The target was a nucleotidyltransferase, possibly a single domain of the full protein. Its site was a mostly helical surface where hydrophobic side chains lay among charged ones.

Target sequence: MRSDTERLRDILEAIENIEKYTKQGKQRFEQDELVYTWIVYHLQIIGEASSAMSKTFMENHLEIPWRDMIDFRNILVHEYFQIDSRIIWKVVTEELPNLKKMVLEILKKLHD

Starting sequence of the 66-residue minibinder: SSELERKVREAREFLARFEEAVRKKAEEEKGKGLSKNEIVSLVIEEMSAAEAVKLLKSQIIVAKNQ

A model of the two together, with the target as the first chain:
């Protein structure tokens, strides 16, 4: 069974995997189906790890938008025909940097 | 239920505001040869990420509840 700390590392790794391709620019994301698929896959990983996080851990770390990440994953899995790539791009470029910062700060406190 | 009816009403109101923003943007960009999809992209670019996610959720709610 994965611990909350291990799930938090899964979130960090997924963010880093997304960043490998967002740094290559919006046009690459819009034109390359493999880049789009890679990014969406790792957004799902983030939401799945958030969903599996203990309630106590989530209550102790309210700076992280757990519900938003879980809700977003549910859209990606169940409503994929409704997904607008322009919205995906805004989420990964405008929200993930702060999420990464919060995850790194929590992991640092856990001496990991 | 009344909670679902409220959610659908709020989603429709948000979409109406979005459609008006698109109409206004199309008038502002009149004569530049932009497609409707290009106009929609300009409106989305002006949104925050939170607003863009709300747009997506609103579209899903309306599509599912006609």
């Amino acid at each position: 069974m994965r611990s909350d700390t291990e799930r938090l590392r899964d979130i960090l790794e997924a963010i880093e995997n997304i960043e490998k391709y967002t740094k290559q620019g919006k046009q690459r994301f819009e034109q390359d189906e493999l880049v789009y698929t890679w990014i969406v896959y790792h957004l799902q990983i983030i939401g799945e790890a958030s969903s599996a996080m203990s309630k106590t851990f989530m209550e102790n770390h309210l700076e992280i938008p757990w519900r938003d990440m879980i809700d977003f994953r549910n859209i990606l899995v169940h409503e994929y025909f409704q997904i607008d790539s322009r919205i995906i791009w805004k989420v990964v470029t405008e929200e993930l940097p702060n999420l990464k910062k919060m995850v790194l700060e929590i992991l640092k406190k856990l001496h990991d | 239920s009344s909670e679902l009816e409220r959610k659908v009403r709020e989603a429709r109101e948000f979409l109406a505001r979005f459609e008006e923003a698109v109409r206004k943007k199309a008038e502002e960009e009149k004569g530049k040869g932009l497609s409707k999809n290009e106009i929609v992209s300009l409106v989305i670019e002006e949104m925050s990420a939170a607003e863009a996610v709300k747009l997506l959720k609103s579209q899903i709610i309306v599509a599912k509840n006609q």

All structures and binding changes here were predicted by a computational model, and none was observed experimentally. Each step made one or two replacements in the binder and was compared with the reference, the best design up to that point.

Step 1, Ala63Arg, made the design more likely to bind, by the model. Alanine in the binder's third helix had made no steady contact, whereas arginine lay against target Gln82 and hydrogen-bonded to it. Binder Ile60 lost its own contact with Gln82, but the longer, polar reach apparently outweighed that. Arg63 was carried forward.

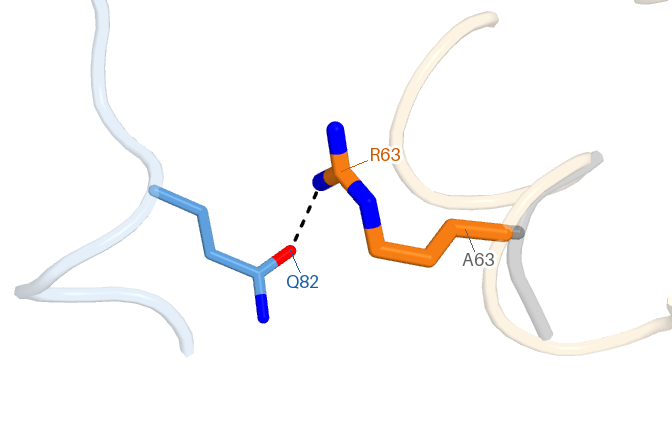
Ala63Arg beside target Gln82, with the old side chain in gray, the new one in orange and target residues in blue. The close-ups each come from a single predicted structure, whose polar contacts are dashed; only those that persist from model to model count as bonds in the text.

Step 2 combined Ser41Gln and Leu56Val, and a much weaker binder was expected. Ser41 had hydrogen-bonded to target Arg86, while Leu56 had rested on target Ile75, Ile83 and Ile87. The model could not place the variant reliably, so either the lengthened polar side chain or the shorter, branched valine could have been responsible.

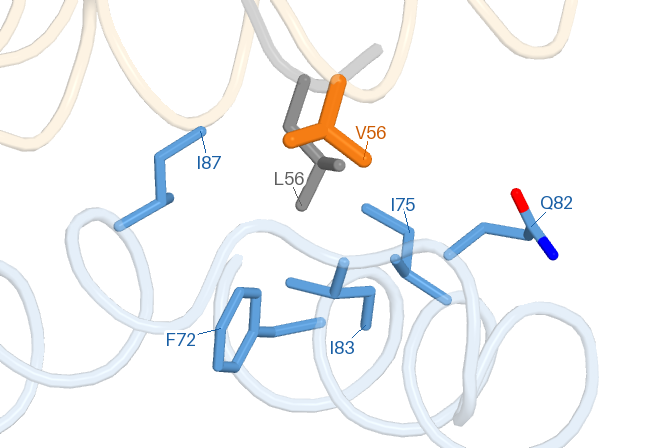
Leu56Val near target Ile75, Ile83 and Ile87.

With Glu45Ser and Lys64Tyr, step 3 was far less likely to bind, by the model, and its position on the target was uncertain. Glu45 had formed a salt bridge with target Lys26, and Lys64 with target Glu79. Neutral replacements could preserve neither, a plausible cost that could not be divided between them.

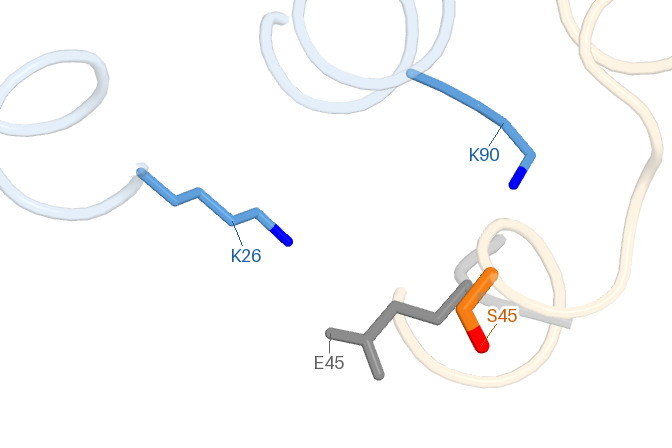
Glu45Ser near target Lys26 and Lys90.

Val40Trp and Ile60Tyr, in step 4, gave what was expected to be a weaker binder. Val40 had only grazed target Arg86, and Ile60 had leaned on target Glu79. Large rings may have crowded these positions, though no dependable arrangement emerged to show it.

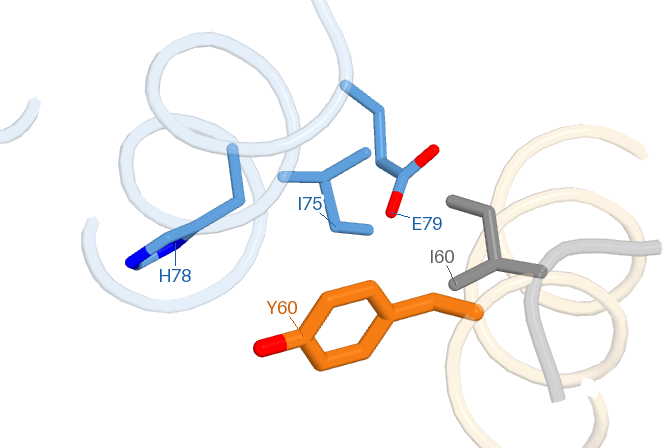
Ile60Tyr near target Ile75, His78 and Glu79.

Step 5, Met47Ser, was less likely to bind, by the model. This residue, in the loop between the binder's second and third helices, kept its backbone hydrogen bond to target Lys90. The contacts did not explain the decline.

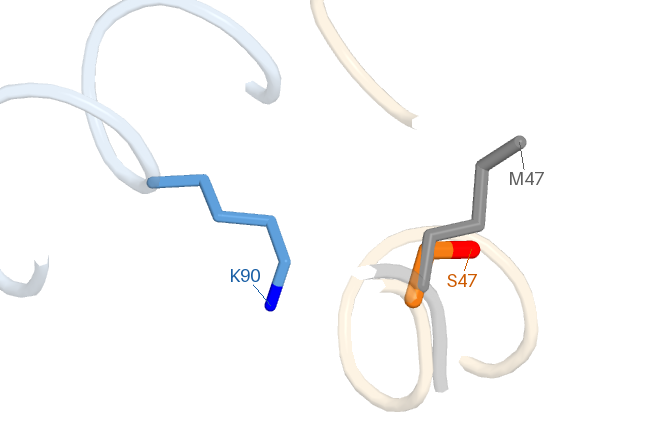
Met47Ser beside target Lys90.

In step 6, Ala49Gly and Arg63Ala left the design far less likely to bind, by the model, with no clear placement. Ala49 had touched target Glu95 and made a backbone hydrogen bond to Glu94, and Arg63 had engaged target Gln82. Both side chains shrank, and flexible glycine may also have loosened the third helix.

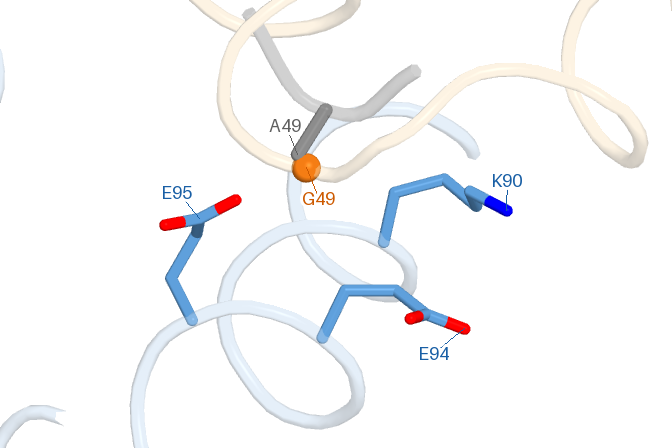
Ala49Gly near target Lys90, Glu94 and Glu95.

Step 7 introduced Ile44Leu and Gln59Arg and was expected to yield a stronger binder. Leucine, in the second helix, kept isoleucine's contact with target Arg86 and backbone hydrogen bond to Lys90. Neither residue at 59 touched the target steadily. Elsewhere, binder Ala49 settled against target Lys90 and Glu94 and binder Leu56 reached Gln82, while binder Glu45 lost a backbone hydrogen bond to Lys90. A subtle reseating may explain the gain, and both replacements entered the reference.

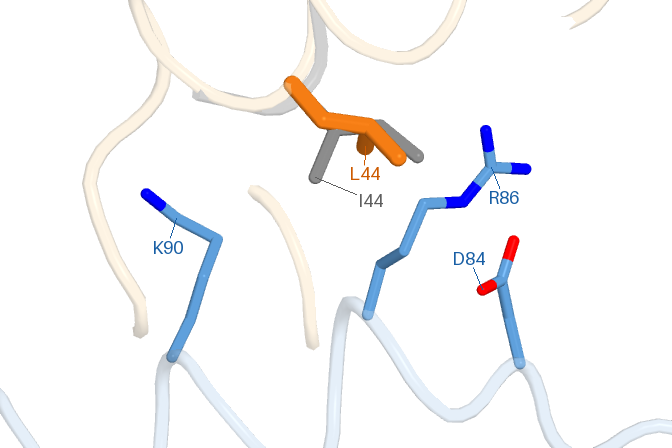
Ile44Leu near target Asp84, Arg86 and Lys90.

After Ser48Gln and Lys64His in step 8, the model expected a much weaker binder and could not settle on a complex. Ser48, in the loop, had just brushed target Lys90 and Glu94. Histidine, shorter than lysine and mostly neutral, probably could not sustain the salt bridge to target Glu79, although the bulkier glutamine may also have mattered.

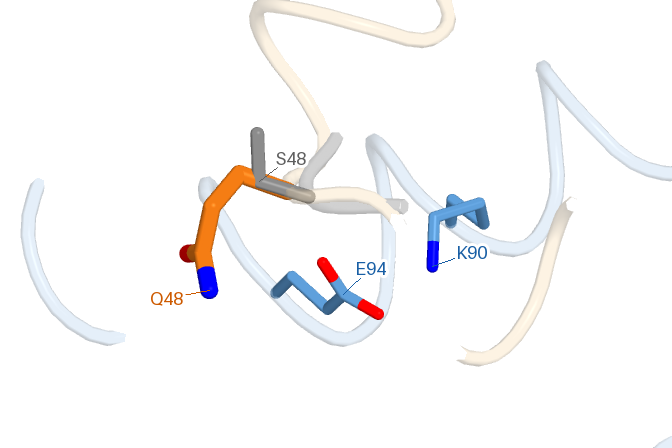
Ser48Gln near target Lys90 and Glu94.

Step 9 paired Glu45Lys with Ala49Phe, making the design more likely to bind, by the model. Position 45 gave up its salt bridge to target Lys26 and lay against Glu94 instead. Where alanine had met target Lys90, Glu94 and Glu95, phenylalanine reached a largely hydrophobic patch formed by Pro65, Asp68, Met69, Phe72, Val91 and Glu95. Binder Ser41 also switched its hydrogen bond from target Arg86 to Lys26. Burying the ring seemed a likely contributor, but it was not tested alone. Both replacements were kept.

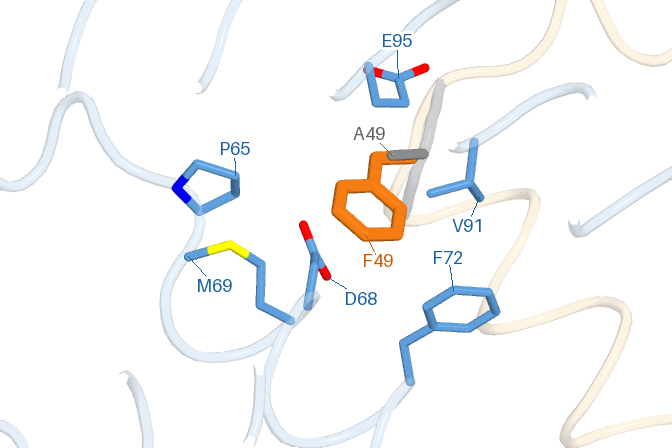
Ala49Phe among target Pro65, Met69, Phe72 and Val91, with the old binder laid onto the new pose.

For step 10, Leu44Tyr with Phe49Arg, a much weaker binder was expected. Leu44 had fitted against target Arg86, Ile87 and Lys90, where tyrosine may have been too large. Arginine would have brought a charge to the nonpolar patch that Phe49 covered. Both explanations were tentative, since the variant had no reliable placement.

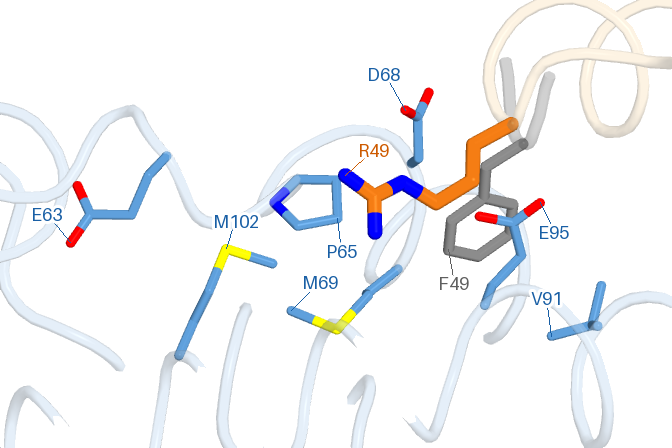
Phe49Arg near target Pro65, Asp68, Met69 and Glu95, with the variant laid onto the earlier design's pose.

Ala52Gln and Arg59Ile made step 11 far less likely to bind, by the model, and left the complex ill-defined. Ala52 had sat against target Lys90, perhaps with too little room for glutamine. Arg59 had by then formed a salt bridge to target Asp84, despite the like charge of nearby Arg86, and isoleucine could not supply that pairing.

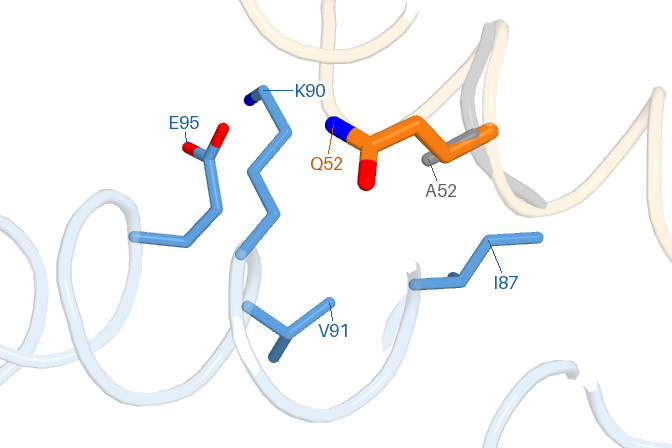
Ala52Gln near target Ile87, Lys90 and Val91.

Step 12, Lys45Glu plus Lys57Glu, was expected to bind more weakly. Glu45 still touched target Glu94, but now set negative charge against negative charge. In the third helix, Lys57 had formed a salt bridge with target Asp71, whereas glutamate merely skimmed Ile75. The result suggested that this acidic side of the site preferred positive partners.

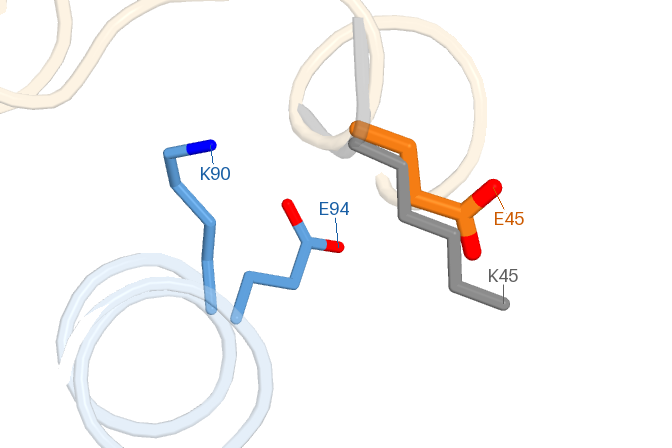
Lys45Glu near target Lys90 and Glu94.

Step 13 restored the starting residues through Leu44Ile and Phe49Ala and was far less likely to bind, by the model. Isoleucine kept target Arg86 but lost Ile87 and Lys90. Alanine returned to target Lys90, Glu94 and Glu95, leaving the patch around Met69 and Phe72. Hydrogen bonds regained elsewhere apparently did not offset the combined loss of packing.

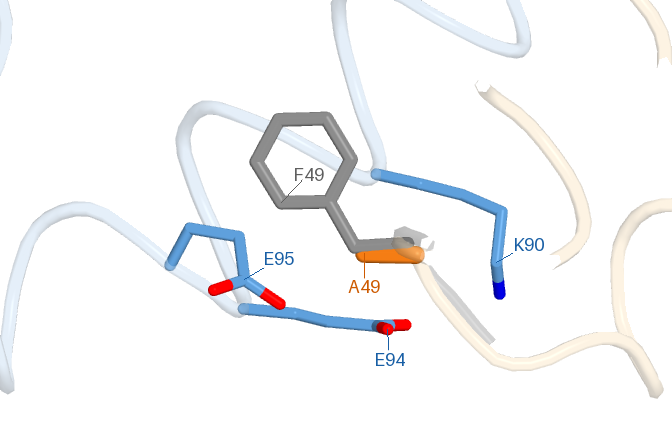
Phe49Ala near target Lys90, Glu94 and Glu95, with the old binder laid onto the new pose.

With Leu55Tyr and Leu56Ile in step 14, a much weaker binder was expected, and its location was unclear. Both leucines had touched target Ile87, and Leu56 had also met Phe72 and Ile75. Isoleucine, like the earlier valine, branches close to the backbone, which may have fitted poorly at 56. Tyrosine's bulk was an equally possible cause.

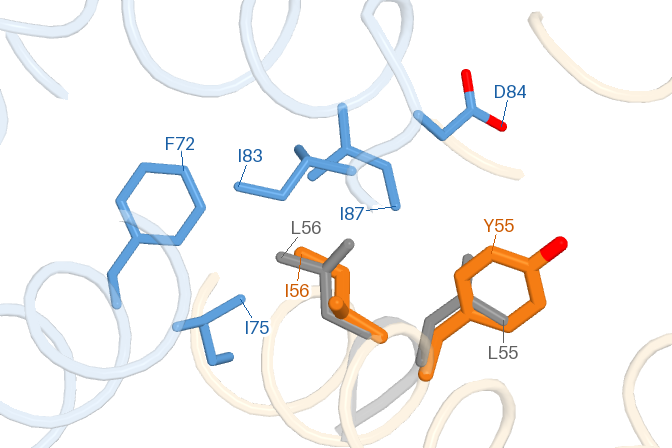
Leu55Tyr and Leu56Ile near target Phe72, Ile75 and Ile87.

Step 15, Ala21Arg with Leu56Ala, was more likely to bind, by the model. Position 21, in the first helix, made no steady target contact before or after. Ala56 lost target Phe72 but kept Ile75 and Ile87 and added Ile83, while binder Lys57 gained contact with Ile75 and binder Ile60 lost it. The small side chain may have let the helix nestle closer, though an indirect effect of Arg21 remained possible. This pair became part of the reference.

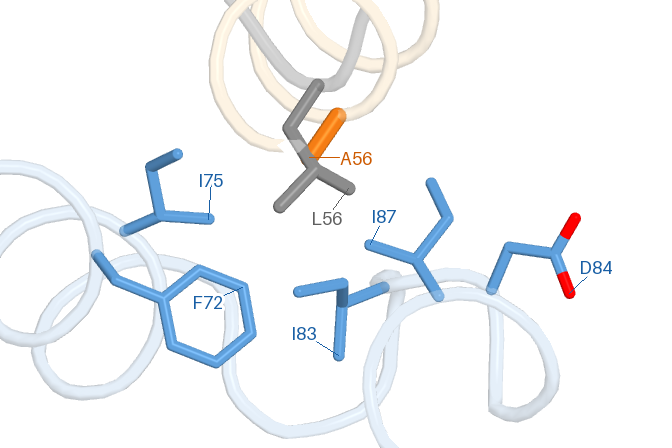
Leu56Ala among target Phe72, Ile75, Ile83 and Ile87.

Arg63Ala, made alone in step 16, left the design about as likely to bind, by the model. The hydrogen bond to target Gln82 disappeared, suggesting that a contact useful in step 1 mattered less in the remodelled interface. The reference retained arginine.

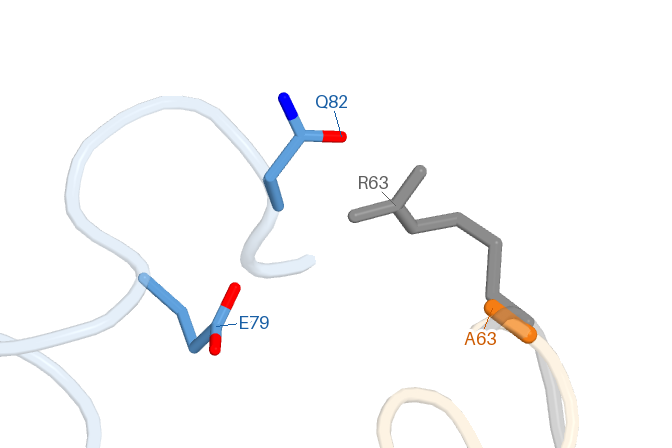
Arg63Ala near target Glu79 and Gln82.

Step 17 brought Leu44Lys and Arg59Pro, and the design was expected to be a much weaker binder. Lysine put a positive charge where leucine had lain against target Arg86 and Lys90. Proline removed the means of pairing with target Asp84 and could have kinked the third helix. No trustworthy complex was obtained to distinguish these effects.

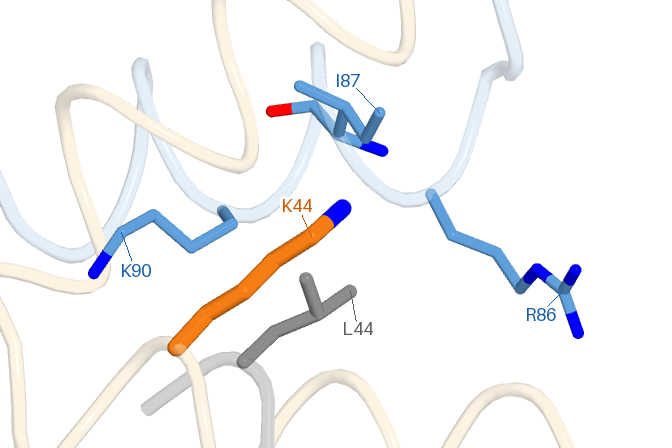
Leu44Lys near target Arg86, Ile87 and Lys90, with the variant laid onto the earlier design's pose.

In step 18, Ser41Glu and Ala52Thr produced an expected stronger binder. Glutamate turned serine's hydrogen bond with target Lys26 into a salt bridge and lay along Arg86, although it also approached the like-charged Glu30. Threonine kept alanine's contact with target Lys90 and added a hydrogen bond to it. Either polar gain could have helped, and both replacements were retained.

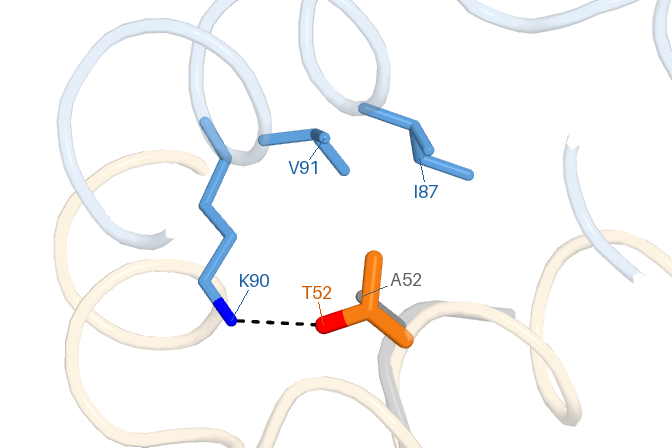
Ala52Thr near target Ile87, Lys90 and Val91.

The step 18 design was the best overall. By the model it was far more likely to bind than the start, and its interface was predicted with confidence. It carried Ala21Arg, Ser41Glu, Ile44Leu, Glu45Lys, Ala49Phe, Ala52Thr, Leu56Ala, Gln59Arg and Ala63Arg.

Final sequence: SSELERKVREAREFLARFEERVRKKAEEEKGKGLSKNEIVELVLKEMSFAETVKLAKSRIIVRKNQ

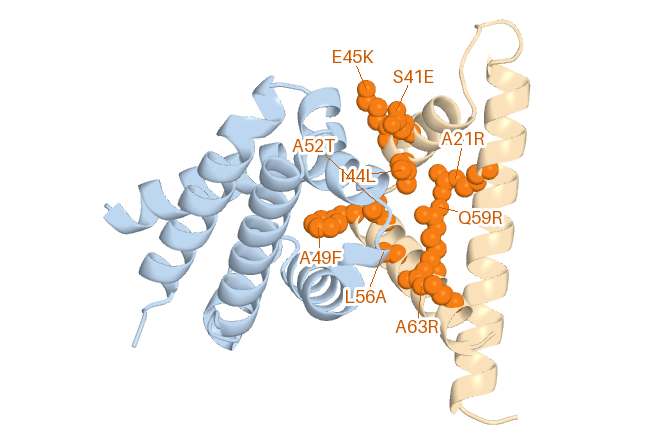
The final complex, with the target in pale blue, the binder in pale orange and side chains that differ from the start as orange spheres.

The predictions favored a binder with an aromatic ring at 49 covering target Pro65, Met69, Phe72 and Val91, and leucine at 44 along target Arg86 and Lys90. Compact residues suited the third helix, with threonine at 52 hydrogen-bonding to target Lys90 and alanine at 56 against Ile75. Around these, the preferred binder charges complemented the target's: Glu41 faced Lys26, Lys45 faced Glu94, Lys57 faced Asp71, Arg59 faced Asp84 and Lys64 faced Glu79. Binder Met47 was worth keeping, while Arg63 became dispensable.

The model disfavored designs with a tiny or charged residue at 49, tyrosine or lysine at 44, valine or isoleucine at 56, glutamine at 52, or large rings at 40, 55 and 60. It also disfavored those that lost the positive charge at 57, 59 or 64. Since these replacements came in pairs, each individual preference remained an inference.